How does an antibody grip a surface where oily side chains sit among charges and exposed backbone? This site on the histidine triad nucleotide-binding protein of Entamoeba histolytica is mostly loops, and covering its isoleucines also means displacing water from the polar groups beside them.

The target sequence: MADSCIFCKIAQKQIPSTIVYEDDEIFAFKDINPIAPIHILVIPKQHIASLNEITEENEAFIGKVLYKVSLIGKKECPEGYRVVNNIGEDAGQTVKHIHFHILGGKKLAWDKL

The starting antibody Fv: VH: QVQLVQSGAEVKKPGASVKVSCKAFGYTLTDYTIHWVRQAPGQGLEWVGWIRPSLGVTNYAQKFQGRVTMTRDTSISTAYMELSRLRSDDTAVYYCARNEDEIGIAAIWGQGTMVTVSS VL: DIQMTQSPSSVSASVGDRVTIACRASESIGGFLNWYQQRPGKAPQLLIYAAKLLQSGVPSRFSGSGSGTDFTLTINSLQPEDFATYYCQQNKNGPWTFGGGTKLEIK

Backbone model:
């Protein structure tokens, strides 16, 4: 499963990306077709398919990931940003690896969800 | 099976507009970016732009800025490219292609639409 | 825009030959390089992405290499179905840009 995951390959640098931030636990990179002036994807390096896979055993880890999302968002988008996580087909999730979108660099319309 | 099916060939006079359609089958149109690429007879490939159908966000090559409009109708799973103020050097096959994953690769292509601009 | 230069523009080869096609970017694109095959009258087909990864269903006689500005596509043991035009393409920056193409003809 992880060997076929595109985001695992990106985090392992087998597939190129424009890196925004990286540490032992998370990898953040620019979306290649941005929908806003700032469009960053933040992923855990650990392969977790979606938020539906989170249990009591790893809930603290997701908290760490979201904290890193906030640090990146504040640095990249001081005027404000939107965080989006899509789960499942109806939400448009096409890659089964948790990823948080950071969108900013412009006024974001609330009615465009 | 996933496929993109484009509208049929068009013959236009200089100054007119053309609107090419690209209907998506086997997947949800709003999940993936659609690129438009053209190829003049005997020539190479030229990127026209992309649309993210979910929000209708577009990005056009500078050469086409002001002459191209990309839209979609999600109710019929169809993306469109309209090119205005046509001239003879717009004669080309126009392809739509689906962006695979967030890494920006185009593995699924429509069959192409020949647009001929002649007086 | 990032300019992509392919060489040669055409090549004649025989079945069984090893063919190498070069692609150069006007600035570093890291590994953001894709290769397409286009048979006459058909849409382009993705062969290689990320400079060196084979698309699903592509025969192992195709390989890609390179990083930065200089890239190659190699076809080992050329087959009759490989006579086509080949394009490199960068996807590091929008707009996408393609090389001018290399037409591979049977000798």
């Amino acid at each position: 499963m992880a060997d076929s995951c595109i985001f695992c390959k990106i985090a392992q640098k087998q597939i190129p990306s424009t890196i925004v931030y990286e540490d032992d636990e998370i990898f953040a990179f620019k979306d290649i077709n941005p929908i806003a002036p700032i469009h960053i994807l933040v992923i855990p390096k650990q392969h977790i398919a979606s938020l539906n896979e989170i249990t009591e055993e790893n809930e603290a880890f997701i908290g760490k990931v979201l904290y890193k999302v906030s640090l990146i968002g504040k640095k990249e988008c001081p005027e404000g940003y939107r965080v989006v996580n899509n789960i499942g087909e109806d939400a448009g999730q096409t890659v089964k690896h948790i990823h948080f979108h950071i969108l900013g660099g412009k006024k974001l319309a609330w009615d465009k969800l | 099976q996933v496929q993109l099916v484009q509208s049929g060939a068009e013959v236009k006079k200089p100054g007119a507009s053309v609107k090419v359609s690209c209907k998506a089958f086997g997947y949800t149109l709003t999940d993936y970016t659609i690129h438009w690429v053209r190829q003049a007879p005997g020539q190479g490939l030229e990127w026209v732009g992309w649309i993210r159908p979910s929000l209708g966000v577009t990005n056009y090559a500078q050469k086409f800025q002001g002459r191209v409009t990309m839209t979609r109708d999600t109710s019929i799973s169809t993306a469109y490219m309209e090119l205005s103020r046509l001239r003879s050097d717009d004669t080309a096959v126009y392809y739509c292609a689906r962006n695979e994953d967030e890494i920006g690769i185009a593995a699924i292509w429509g069959q192409g639409t020949m647009v001929t601009v002649s007086s | 825009d990032i300019q992509m230069t392919q060489s040669p523009s055409s090549v004649s080869a025989s079945v069984g030959d090893r063919v190498t096609i070069a692609c150069r970017a006007s600035e570093s694109i890291g590994g953001f390089l894709n290769w397409y095959q286009q048979r006459p009258g058909k849409a382009p087909q993705l062969l290689i992405y990320a400079a060196k990864l084979l698309q699903s269903g592509v025969p192992s006689r195709f390989s890609g290499s390179g990083s930065g500005t200089d890239f190659t596509l190699t076809i080992n043991s050329l087959q009759p179905e490989d006579f086509a035009t080949y394009y490199c393409q960068q996807n590091k920056n929008g707009p996408w840009t393609f090389g001018g193409g290399t037409k591979l003809e049977i000798k």

Every structure and outcome here comes from a structure prediction model, with no binding measured. Binder residues carry HC (heavy chain) or LC (light chain), and unprefixed residues are the target's. Numbering runs sequentially along each chain. Each step mutates the reference, the best design so far, and mutations carry forward only when the reference is replaced.

What happens with HC N99→T and LC F32→L?

Prediction: The pair is strongly disfavored by the calculation. In the reference, HC N99 in CDR-H3 hydrogen-bonds to N33, while LC F32 in CDR-L1 covers P16, S17 and I32. Smaller replacements may fall short, but the mutant cannot be placed reliably.

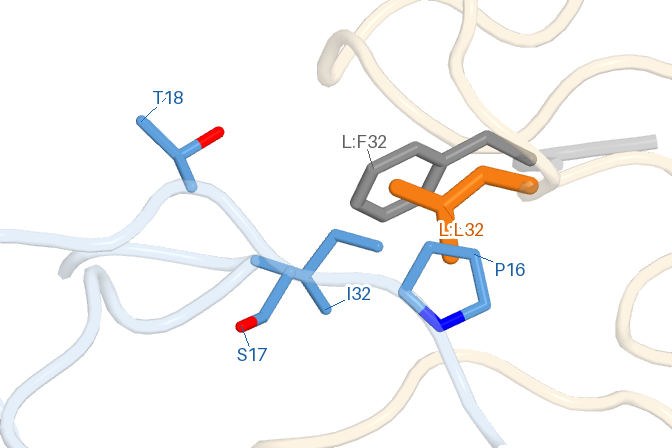
LC F32→L near P16, S17 and I32, with the old side chain gray, the new orange and target residues blue. Dashes in these pictures mark polar contacts in a single prediction; the text counts only contacts that most of the models share.

How do HC D31→N and HC T33→P, both in CDR-H1, fare?

Prediction: They are expected to help, and become part of the reference. HC N31 touches G92 as well as T94, and the proline settles against N33, which threonine only grazes. HC T28 gains a hydrogen bond to E89, perhaps reflecting a shifted loop.

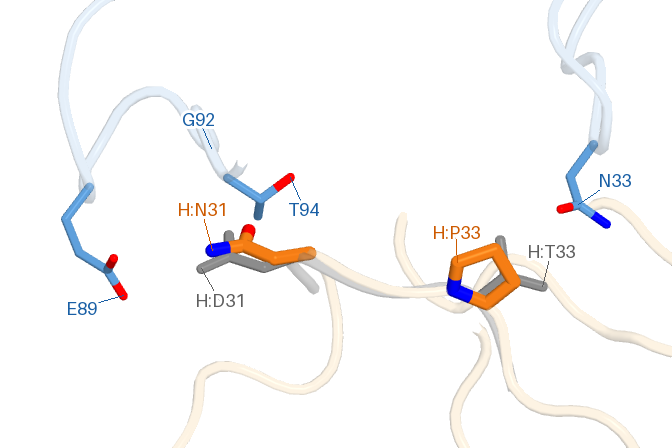
HC D31→N and HC T33→P with N33, E89, G92 and T94.

What about HC N31→D, HC R52→K, HC G104→I and LC G31→Q?

Prediction: This design is predicted to bind far worse, and its placement is uncertain. In the reference, HC R52 in CDR-H2 forms a salt bridge with target D31, while HC G104 skims I32 and LC G31 skims P16. Replacing glycines might crowd or strain the loops.

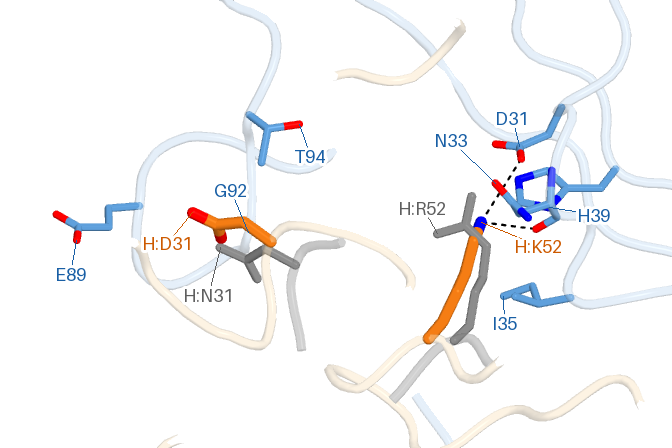
HC R52→K and HC N31→D with target D31, N33, I35 and T94.

Do HC W50→L and LC G31→W help or hurt?

Prediction: They are expected to hurt greatly. One removes the CDR-H2 ring lying against N33, and the other adds bulk beside P16. No dependable complex emerges to show which matters.

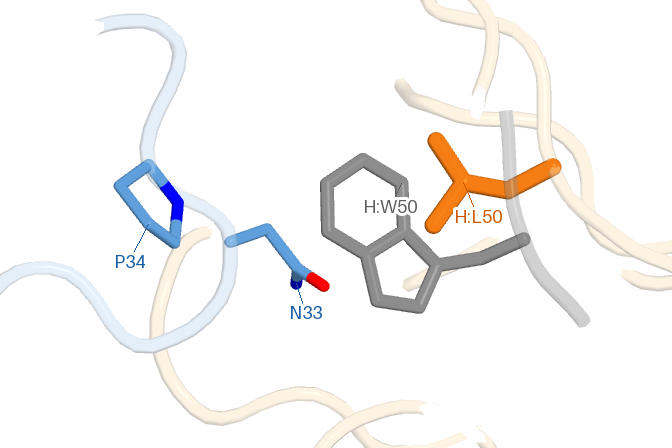
HC W50→L beside N33 and P34.

What follows from HC N31→D, HC N99→T, HC D101→I and LC F32→L?

Prediction: The set is predicted to be highly deleterious, with no trustworthy geometry. It alters HC D101, which touches I6, but also repeats the first step's pair, which may be explanation enough.

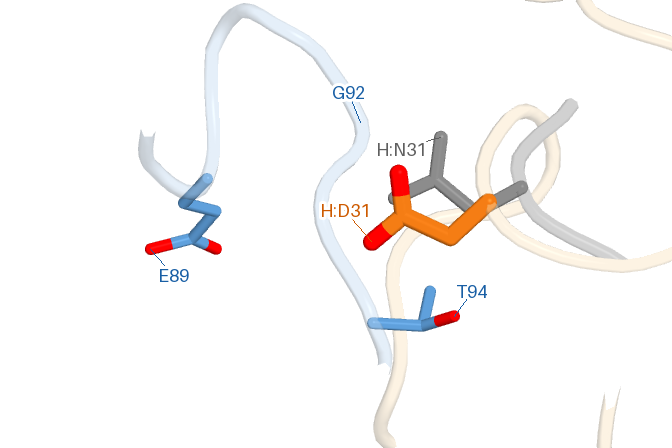
HC N31→D near E89, G92 and T94.

How about HC N99→Q with HC A107→E?

Prediction: This pair is predicted to improve binding and joins the reference. Glutamine keeps an amide bonded to N33 on a longer arm, and HC E102 gains a hydrogen bond to the I32 backbone. HC position 107 makes no lasting contact either way, but could contribute indirectly.

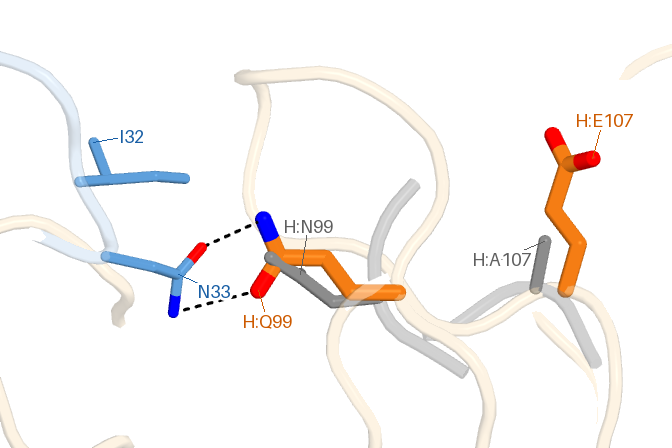
HC N99→Q and HC A107→E with I32 and N33.

What do HC R52→Y and HC Q99→N do?

Prediction: They are predicted to impair binding severely. Tyrosine still meets I35, but gives up arginine's salt bridge to target D31 and hydrogen bond to the N33 backbone. The shorter HC N99 hardly reaches N33, so two holds on that loop slip together.

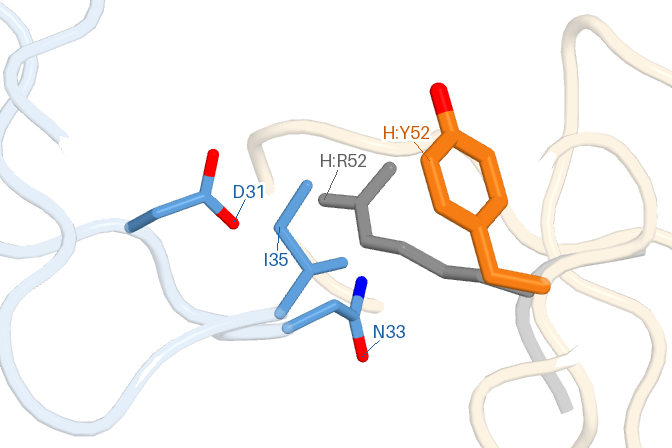
HC R52→Y beside target D31, N33 and I35.

And if HC R52→Y comes with HC A106→L?

Prediction: This is predicted to be neutral, and the reference stands. Tyrosine again loses arginine's polar bonds, and HC position 106 stays off the target. New contacts from HC E102 and LC F32 to I32 may compensate, as may retaining HC Q99.

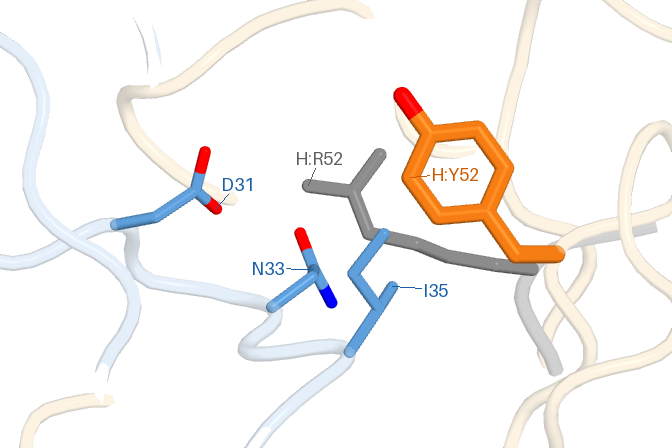
HC R52→Y with target D31, N33 and I35.

What is the effect of HC Y32→H and HC Q99→L?

Prediction: The calculation strongly disfavors them. Histidine rests on T94 as tyrosine does, but leucine has no amide to offer N33, a plausible cost. The hydrogen bonds from HC T28 and HC E102 also disappear.

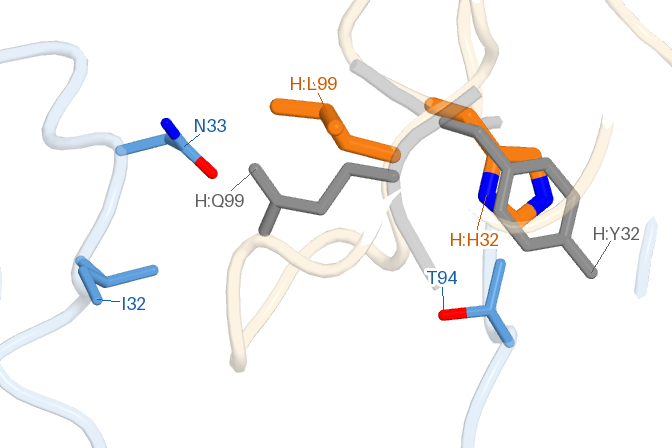
HC Y32→H and HC Q99→L with I32, N33 and T94.

Where do HC E100→I, HC D101→E, LC N91→Y and LC N93→D lead?

Prediction: They are predicted to be beneficial, and all four enter the reference. The longer HC E101 trades I6 for a hydrogen bond to T94 and contact with V95. In CDR-L3, LC Y91 newly lays a ring against I32, while framework LC Y49 gains a hydrogen bond to K9. The other two positions lack stable contacts, and no single mutation can be credited.

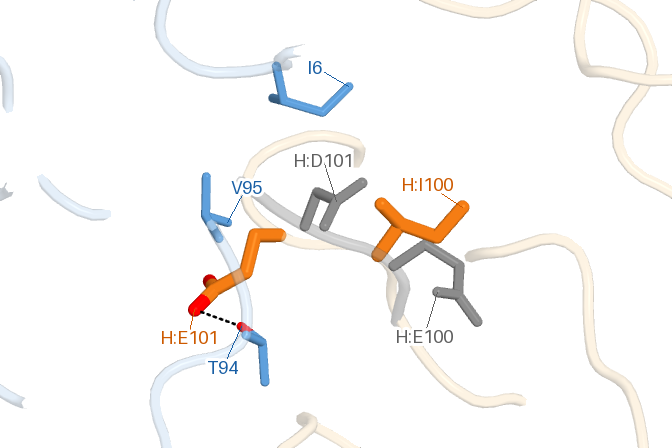
HC D101→E and HC E100→I with I6, T94 and V95.

What comes of HC N31→K, HC P33→T, LC G31→V and LC A50→W?

Prediction: The design is predicted to bind much worse. Lysine pairs with E89, threonine hydrogen-bonds to N33, and both LC replacements reach P16. Yet HC T28, HC Y32 and HC E101 release E89, T94 and V95, respectively. Attractive local contacts may come at the expense of the overall fit.

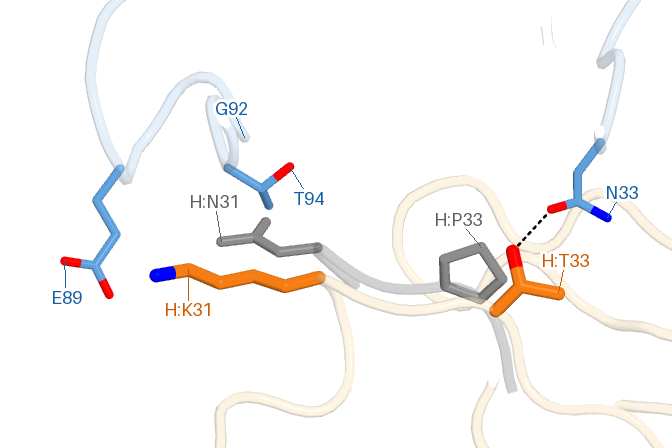
HC N31→K and HC P33→T with N33, E89, G92 and T94.

How does HC R52→Y fare alongside LC P95→R?

Prediction: The pair is expected to hurt. Tyrosine lies against N33 and I35 without arginine's polar bonds, and HC E101 leaves V95. LC position 95 engages the target in neither form.

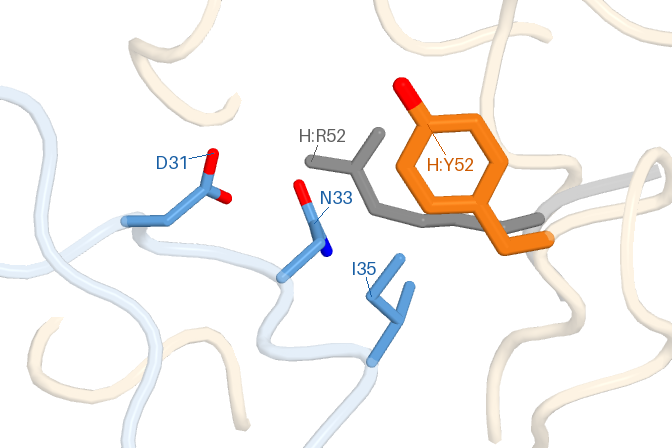
HC R52→Y near target D31, N33 and I35.

What about HC E107→P with LC G31→Q?

Prediction: They are predicted to impair binding. Glutamine meets P16 more fully than glycine, but HC T28 and HC E102 lose their hydrogen bonds. Proline, though clear of the target, might reshape CDR-H3.

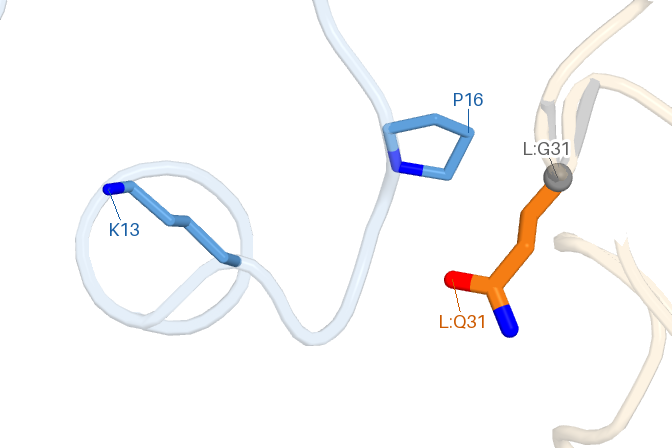
LC G31→Q near K13 and P16.

What happens with HC V57→L, HC Q99→T, HC G104→Y and LC G31→N?

Prediction: They are predicted to be strongly deleterious, leaving the complex unresolved. They enlarge the side chain on I35, remove the amide bonded to N33 and replace glycines near I32 and P16. Any of these could be responsible.

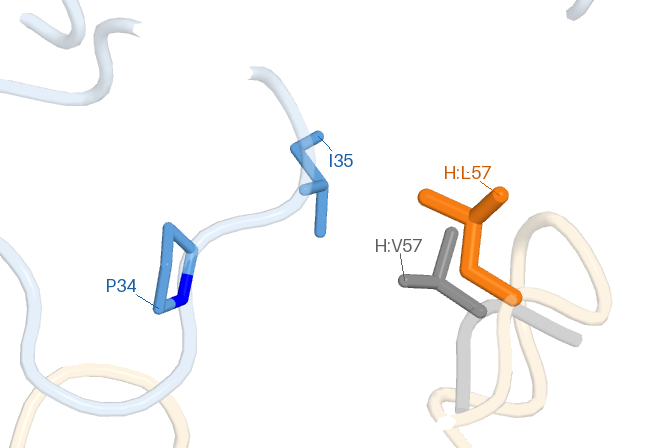
HC V57→L beside P34 and I35.

How do HC R52→Y and HC A106→L behave in the present reference?

Prediction: This time they are expected to hurt. The leucine remains off the target and arginine's polar bonds vanish as before, but HC E101 also leaves V95 and HC E102 leaves I10. The cost of a pair evidently depends on its surroundings.

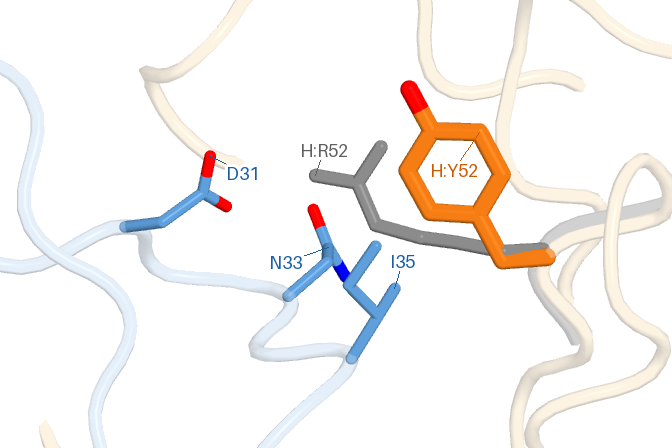
HC R52→Y alongside target D31, N33 and I35.

And HC A106→L with HC L29→F?

Prediction: The pair is predicted to be neutral and is not kept. Neither position holds the target before or after. Elsewhere, contacts shuffle, with HC E102 exchanging I10 for F7 and L41.

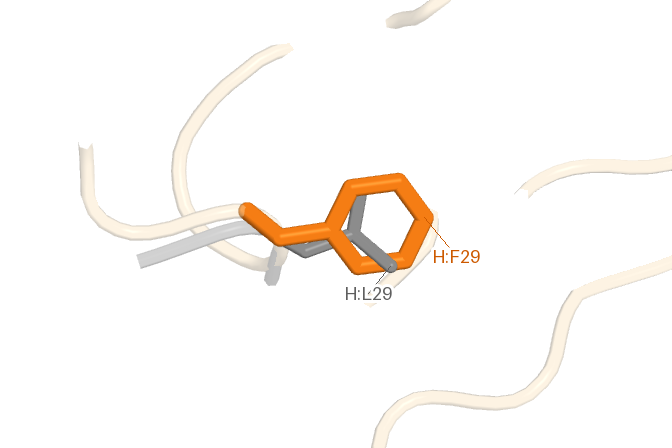
HC L29→F, with no target residue close enough to draw.

What results from HC W50→Q, HC R52→I, HC Q99→L and HC E102→Y?

Prediction: The set is heavily disfavored by the calculation. Tyrosine replaces an acid close to target D31, nestles among F7, L41 and V95, and hydrogen-bonds to target H99. However, the other three positions all but abandon N33, which probably outweighs those gains.

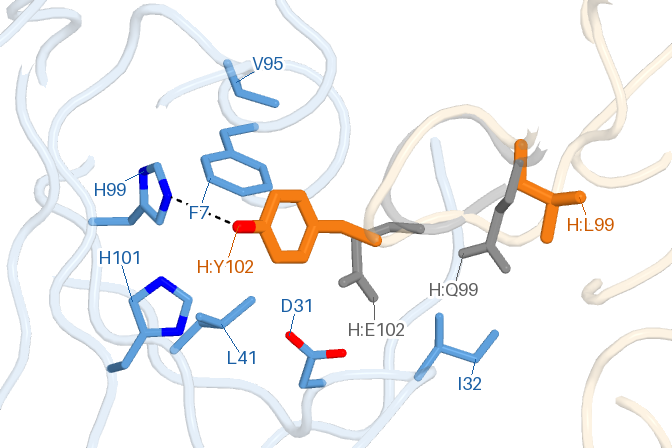
HC E102→Y and HC Q99→L with target F7, D31, L41, V95 and H99.

Do HC E101→D, HC E102→G, LC G30→S and LC W96→Y help or hurt?

Prediction: The design is predicted to bind worse. Aspartate keeps T94 and V95, and serine merely brushes P16. Glycine surrenders most contact with I10, F29 and I32, while LC positions 91 and 96 retreat from I32. Uncovering this nonpolar patch is a likely cost.

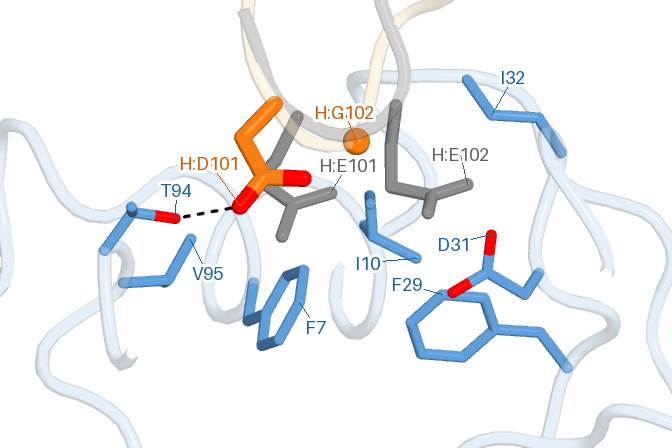
HC E102→G and HC E101→D with I10, F29, I32, T94 and V95.

What do HC N31→D and HC R52→K do by themselves?

Prediction: They are predicted to be neutral, so the reference holds. Lysine reproduces arginine's salt bridge and backbone hydrogen bond, while aspartate keeps T94 but not G92. This points to the glycine replacements in the third step, although the reference has changed since.

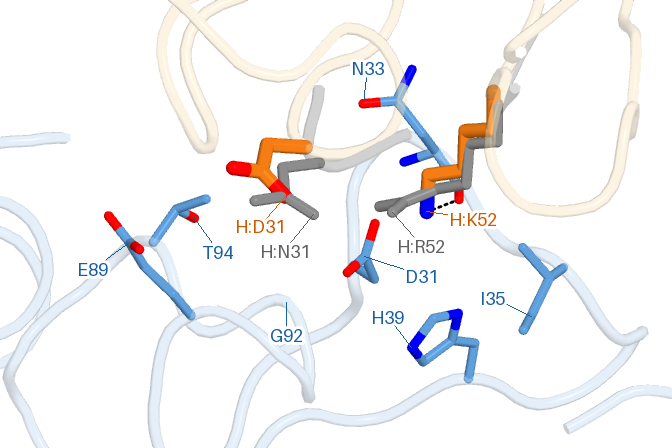
HC R52→K and HC N31→D near target D31, N33, G92 and T94.

The best design comes from the tenth step and is predicted to bind far better than the start, with a confidently modelled interface. It carries HC D31→N, HC T33→P, HC N99→Q, HC E100→I, HC D101→E, HC A107→E, LC N91→Y and LC N93→D.

Its sequence: VH: QVQLVQSGAEVKKPGASVKVSCKAFGYTLTNYPIHWVRQAPGQGLEWVGWIRPSLGVTNYAQKFQGRVTMTRDTSISTAYMELSRLRSDDTAVYYCARQIEEIGIAEIWGQGTMVTVSS VL: DIQMTQSPSSVSASVGDRVTIACRASESIGGFLNWYQQRPGKAPQLLIYAAKLLQSGVPSRFSGSGSGTDFTLTINSLQPEDFATYYCQQYKDGPWTFGGGTKLEIK

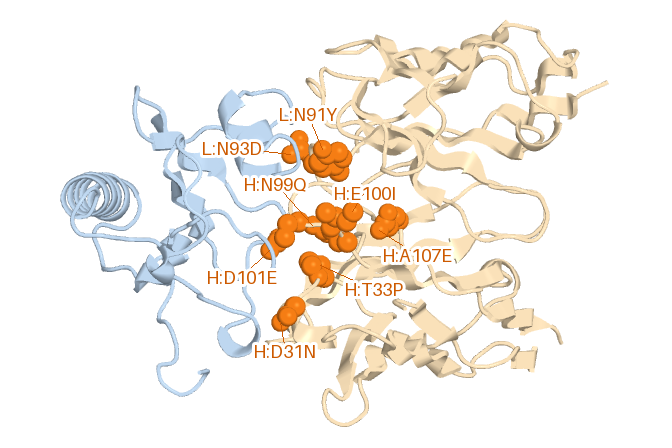
The whole final complex, with the target pale blue, the binder pale orange and side chains that differ from the start as orange spheres.

The predictions favor a binder that surrounds the target loop from D31 to I35. That means an amide at HC 99, preferably glutamine, for N33, with HC W50 and HC P33 alongside. At HC 52, arginine or lysine offers the long, positive side chain that serves both target D31 and the N33 backbone.

Around that center, the favored design covers I32 with HC E102 and the rings of LC Y91 and LC W96, and covers I15 and P16 with LC Y49 and LC F32. HC N31, HC Y32 and an acid at HC 101 engage T94, while HC T28 bonds to E89.

The calculation disfavors designs with threonine or leucine at HC 99, smaller residues at HC 50 or LC 32, glycine at HC 102, or replacements for HC G104 and LC G31. Designs with tyrosine at HC 52 are neutral at best. Because every step combines mutations, these preferences for individual positions remain inferences.